User: The target is the TnpV protein, and the binder is an 80-residue minibinder. What is the site like?

Target sequence: MKKYIGTKLVQATPAIRKNGKVYLPTDAIPRTMGVVEEGYKMVYEDGCENWLPKDEFEKSYKLADTPLNRMYIEYNELMDKYNKLVLFLGRKDAVEIAGENQVDLMEVQKVQMHDYLLTLKKRIDLMKE

Starting binder: SSERRRTLERQFSEVRAQVLSFAAKHNLGKRAAIGLKGKPKSTEGLTDDLLETVVTYLQGILEVLQSAAASNEARDEAAQ

The predicted pose of the binder on its target:
């Protein structure tokens, strides 16, 4: 098994699923027997549609409607990568795992990522009224 | 304040000089060049807050160079 990362932007709206059928907030929901599942109807860029349960959708997708939304996403993702880099460089066996040349560059990369985080934070603060 | 600005300008001059001289002395010029790329070479046009950010950055680069040099010296001494 090989690892893949998904990078697609989607449009989505809250939608329930009942007996295998998806209903939007404006739809009439049948009174038949069945469990109502909360989730999101999704539309990919190619027009394909899907539905995910609420918990799965909210783990995988973040609201990106505004510049401030997108800046927080970028900041949080960079912070996570920065923290993982700091943890890796703190390992006693970091050089054994990655090699001396990579670790040397990663030490400089750590300083550069921290500097970018500081700049993003200032930009976010300026956009907050 | 003018005192804060004067302090930041002194710190910038000192740490930038230390990065360059330390890198030359310890043959870390390539790593220093990577760390300095795209960073200001002077304080002109920088607000006090931005200048403080640059000083903090350069101090971090100096620490990386110092750690690299110490590690190399420890390895060289162990090989003797």
């Amino acid at each position: 098994m090989k690892k893949y990362i998904g990078t697609k932007l989607v449009q989505a709206t809250p939608a329930i699923r009942k007996n295998g059928k998806v209903y939007l907030p404006t739809d009439a929901i049948p009174r038949t027997m069945g469990v109502v599942e909360e989730g999101y109807k999704m539309v990919y860029e190619d027009g394909c549609e899907n539905w995910l349960p609420k918990d799965e959708f909210e783990k995988s997708y973040k609201l990106a409607d505004t510049p401030l939304n997108r800046m927080y996403i970028e900041y949080n993702e960079l912070m996570d990568k920065y923290n993982k880099l700091v943890l890796f460089l703190g390992r006693k066996d970091a050089v054994e795992i990655a090699g001396e040349n990579q670790v040397d560059l990663m030490e400089v990369q750590k300083v550069q990522m921290h500097d970018y985080l500081l700049t993003l934070k200032k930009r976010i603060d300026l956009m907050k009224e | 304040s003018s005192e804060r600005r004067r302090t930041l300008e002194r710190q910038f001059s000192e740490v930038r000089a230390q990065v360059l001289s330390f890198a030359a002395k310890h043959n870390l010029g390539k790593r220093a060049a990577i760390g300095l790329k795209g960073k200001p070479k002077s304080t002109e046009g920088l607000t006090d807050d931005l200048l403080e950010t640059v000083v903090t950055y350069l101090q971090g680069i100096l620490e990386v160079l110092q750690s690299a040099a110490a590690s190399n010296e420890a390895r060289d001494e162990a090989a003797q």

Expert: The site is helical, with the target's nonpolar Val108 and Val111 amid acidic Glu100, Asp104, Glu107 and Asp115, and with Gln112 and Lys122 nearby. All structures and binding effects here are computed, so experiments might show something different.

User: Taking the start as the reference, what does mutating the binder's glycine 35 to tyrosine do?

Expert: Gly35, in helix 2, grazes the target's Val108 and Gln112. The variant comes out behind in the prediction. The model cannot place it reliably, perhaps because a ring needs more room than glycine leaves.

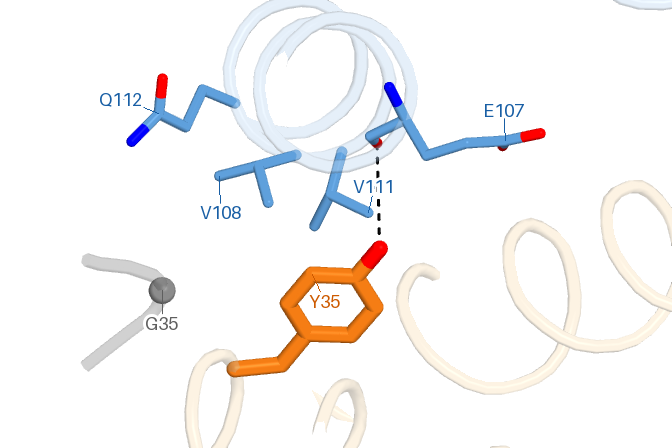
Glycine 35 to tyrosine, with the old residue gray, the new one orange and target Glu107, Val108, Val111 and Gln112 blue. Here and below, any dashes link polar atoms that lie close in one sampled model; the discussion ignores those that don't recur across predictions.

User: What about tyrosine 57 to asparagine?

Expert: Tyr57, in helix 3, rests against the target's Val111, Gln112 and Asp115. Predicted affinity decreases, and no dependable binding arrangement emerges. Asparagine is probably too small to cover the same surface.

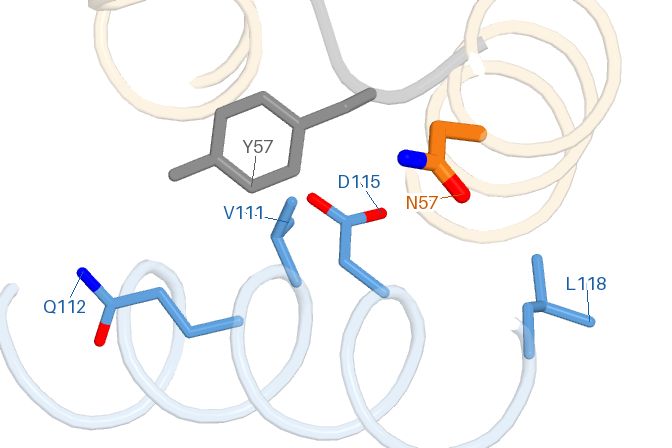
Tyrosine 57 to asparagine, beside target Val111, Gln112, Asp115 and Leu118.

User: And glycine 35 to asparagine?

Expert: This puts a smaller side chain than tyrosine where glycine skims the target's Val108 and Gln112. It is predicted to be harmful, with the binder's placement uncertain. Even modest bulk may crowd this spot.

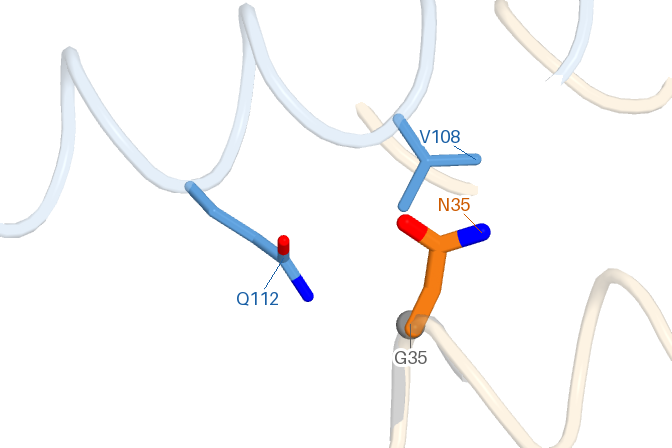
Glycine 35 to asparagine, overlaid on the reference pose near target Val108 and Gln112.

User: What happens with lysine 39 to glutamate?

Expert: Lys39, in a loop, forms a salt bridge with the target's Asp115. The variant is less likely to bind, by the model, and has no convincing docked position. Reversing the charge presumably turns attraction into repulsion.

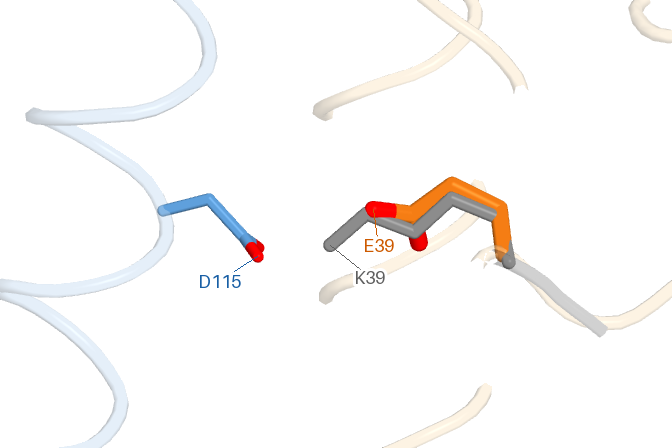
Lysine 39 to glutamate, overlaid on the reference pose beside target Asp115.

User: And lysine 37 to alanine?

Expert: Lys37 is a loop residue with no lasting target contact. The mutation is a predicted loss, leaving the complex poorly defined. The contacts do not explain this, though positive charge might help near an acidic site.

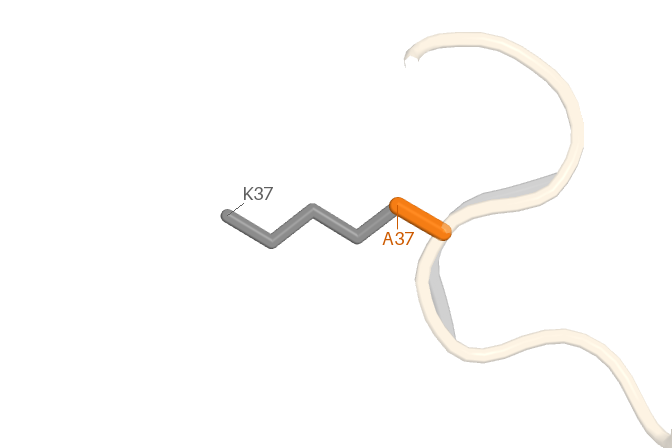
Lysine 37 to alanine, with no target residue near enough to show.

User: How does tyrosine 57 to leucine fare?

Expert: Leucine replaces the ring lying against the target's Val111, Gln112 and Asp115. Predicted affinity falls, and the model finds no trustworthy fit. Hydrophobic character alone seems not to replace tyrosine's shape and reach.

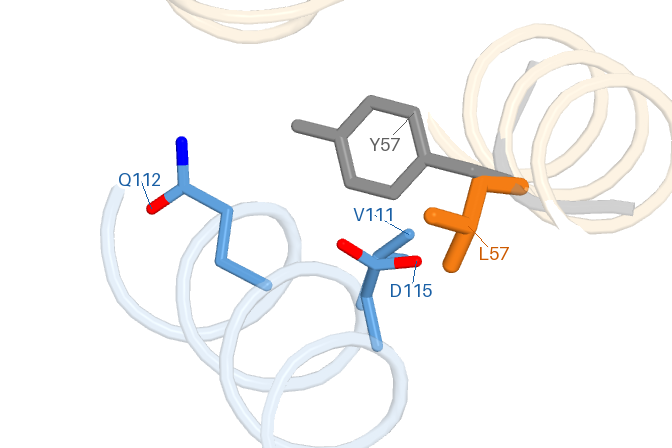
Tyrosine 57 to leucine, overlaid on the reference pose with target Val111, Gln112 and Asp115.

User: What about alanine 68 to lysine?

Expert: Ala68, in helix 3, makes no consistent contact with the target. This variant comes out ahead in the prediction and becomes the reference. Lys68 lies against the target's Asp104 and forms salt bridges with it and Glu100. That charge pairing apparently outweighs losing a hydrogen bond from the backbone of binder Ile34 to target Gln112.

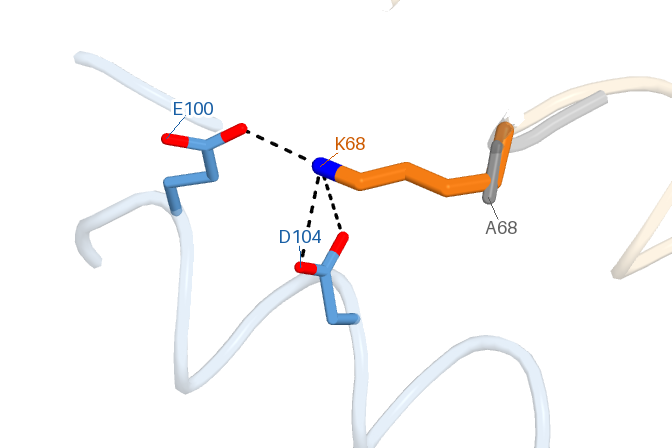
Alanine 68 to lysine, beside target Glu100 and Asp104.

User: And threonine 53 to glutamine?

Expert: Thr53, in helix 3, hydrogen-bonds to the target's Lys122. Predicted affinity increases, so this mutation joins Lys68 in the reference. Gln53 keeps that bond, adds others to the target's Thr119 and Asp115, including its backbone, and leans on Leu118. The longer side chain likely brings its amide to partners threonine cannot reach.

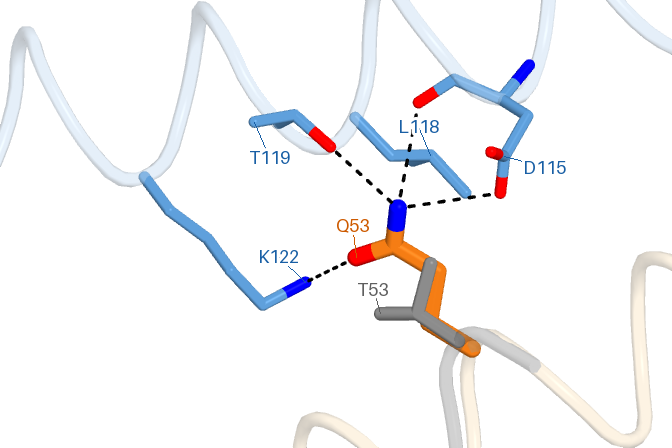
Threonine 53 to glutamine, among target Asp115, Leu118, Thr119 and Lys122.

User: What does valine 64 to leucine do?

Expert: Val64, in helix 3, sits against the target's Glu107. The result is a predicted loss. Leu64 touches both Glu107 and Val108, but binder Arg31 loses its contact with Val108. The larger residue may simply displace a useful neighbor.

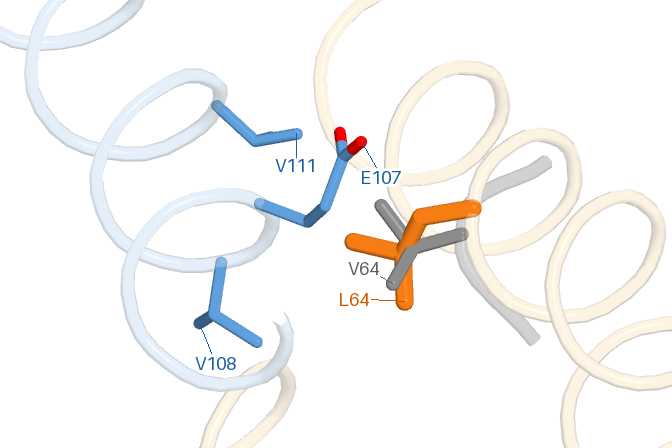
Valine 64 to leucine, near target Glu107, Val108 and Val111.

User: And isoleucine 34 to histidine?

Expert: Ile34, in helix 2, lightly brushes the target's Leu105, Val108 and Gln112. The variant is far less likely to bind, by the model, which cannot settle on a placement. A polar ring may suit these mostly nonpolar surroundings poorly.

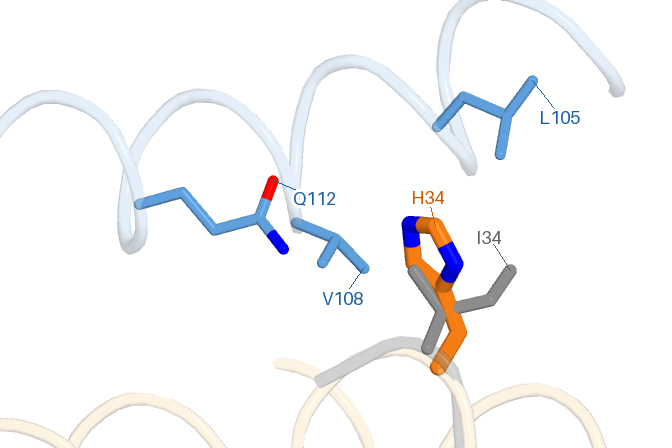
Isoleucine 34 to histidine, overlaid on the reference pose with target Leu105, Val108 and Gln112.

User: How about glycine 60 to alanine?

Expert: Gly60, in helix 3, only just reaches the target's Val111. The mutation is predicted to be harmless but brings no clear gain, so the reference keeps glycine. The added methyl rests on Val111, apparently contributing little.

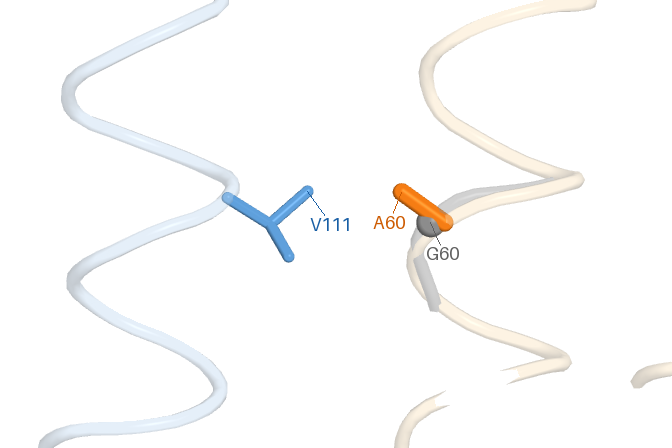
Glycine 60 to alanine, beside target Val111.

User: And glycine 35 to leucine?

Expert: In the current reference, Gly35 has just a glancing contact with the target's Val108. Predicted affinity decreases sharply. Leu35 presses against Val108, but binder Arg31, Tyr57 and Ile61 lose their contacts with target Val108, Gln112 and Val111, respectively. Together with tyrosine and asparagine, this suggests that bulk here props the surfaces apart.

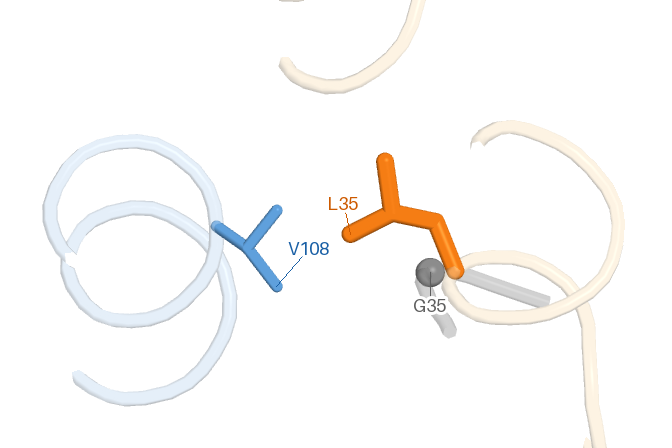
Glycine 35 to leucine, beside target Val108.

User: What about tyrosine 57 to glutamine together with isoleucine 61 to glutamate?

Expert: Both helix 3 residues contact the target's Val111, and Tyr57 also meets Gln112 and Asp115. The pair comes out far behind in the prediction, with no reliable bound structure. Polar replacements probably spoil the nonpolar cover over Val111, though their separate shares are unknown.

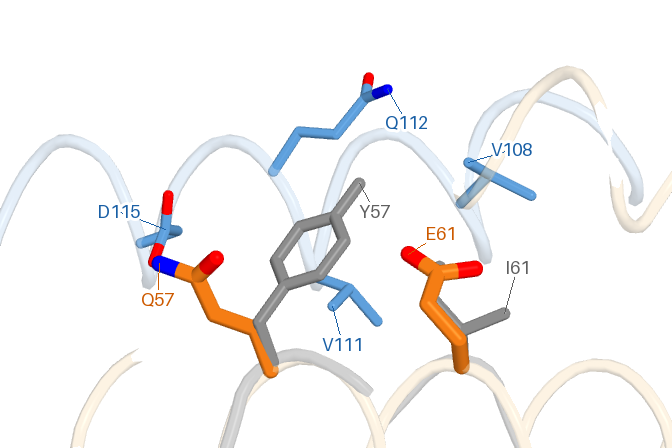
Tyrosine 57 to glutamine and isoleucine 61 to glutamate, overlaid on the reference pose with target Val108, Val111, Gln112 and Asp115.

User: And arginine 31 to leucine with serine 67 to lysine?

Expert: Arg31, in helix 2, lies along the target's Asp104 and Val108 and forms a salt bridge with Asp104, while Ser67, in helix 3, has no regular target partner. The pair is a predicted gain, and both enter the reference. Leu31 retains the packing without the salt bridge, and Lys67 rests against target Glu107 and pairs with its charge. The benefit could come from either mutation or both.

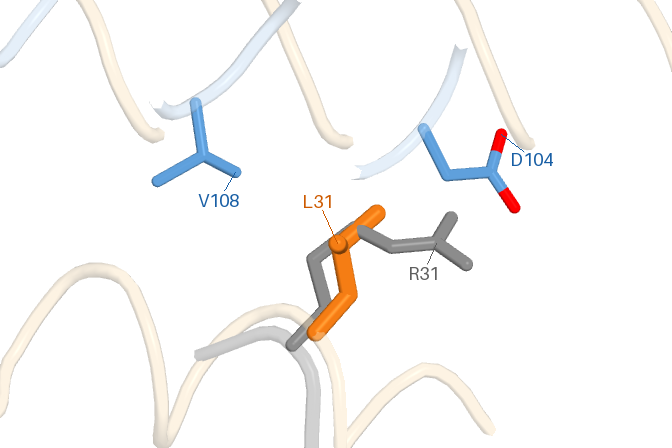
Arginine 31 to leucine, beside target Asp104 and Val108.

User: What happens with valine 64 to glutamate?

Expert: Val64 still contacts the target's Glu107. The mutation is predicted to be very harmful, and the binder's position becomes uncertain. Facing carboxylates probably repel, and leucine's result suggests that size matters too.

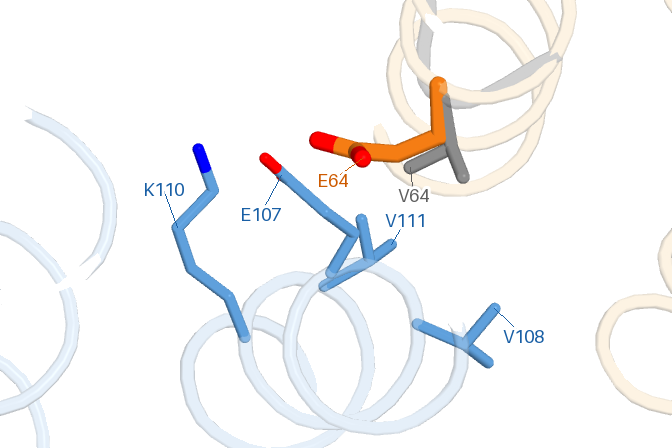
Valine 64 to glutamate, overlaid on the reference pose with target Glu107, Val108, Lys110 and Val111.

User: And leucine 31 to histidine with tyrosine 57 to histidine?

Expert: Leu31 touches the target's Asp104 and Val108, while Tyr57 spans Val111, Gln112 and Asp115. This variant is a large predicted loss. His31 touches and hydrogen-bonds to Asp104 but gives up Val108, and His57 keeps only Val111. Reduced packing is a plausible cause, though neither mutation is tested alone.

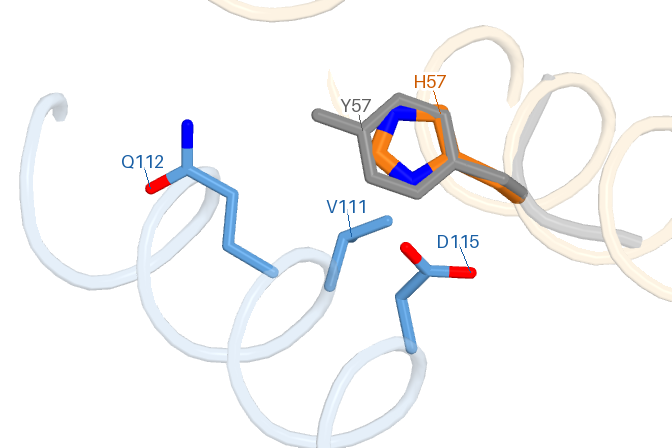
Tyrosine 57 to histidine, near target Val111, Gln112 and Asp115.

User: Which design is best overall?

Expert: It combines arginine 31 to leucine, threonine 53 to glutamine, serine 67 to lysine and alanine 68 to lysine. It comes out far ahead of the start in the prediction, with a confidently modelled interface.

Final sequence: SSERRRTLERQFSEVRAQVLSFAAKHNLGKLAAIGLKGKPKSTEGLTDDLLEQVVTYLQGILEVLQKKAASNEARDEAAQ

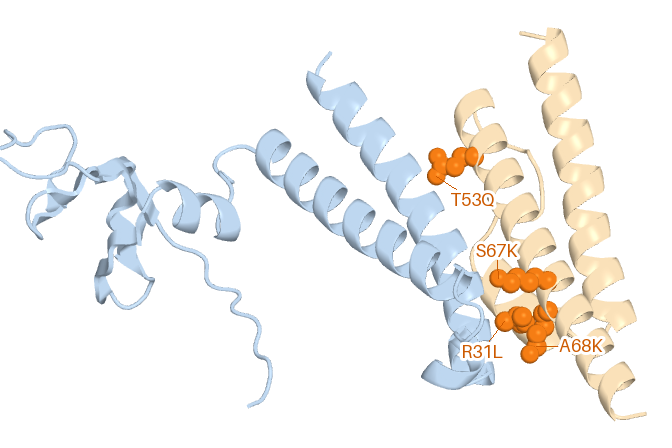
The whole final complex, with the target pale blue, the binder pale orange and side chains that differ from the start as orange spheres.

User: So what does this target want from a binder?

Expert: The predictions favor a closely fitted, largely nonpolar center: the binder's aromatic Tyr57 and aliphatic Ile61 over target Val111, Leu31 against target Val108, and compact Val64 beside target Glu107. Around it they favor positive charges, with binder Lys39 meeting target Asp115, Lys67 meeting Glu107, Lys68 meeting Glu100 and Asp104, and Arg75 meeting Glu100. Leu31 and Lys67 are supported only as a pair. At binder position 53, they favor glutamine's long, hydrogen-bonding side chain.

On the binder, they argue against bulk at 35, smaller replacements for Tyr57, histidine at 34, leucine at 64, glutamate at 39 or 64, and alanine in place of Lys37. An added contact is no guarantee of a predicted gain, especially when neighboring residues lose theirs.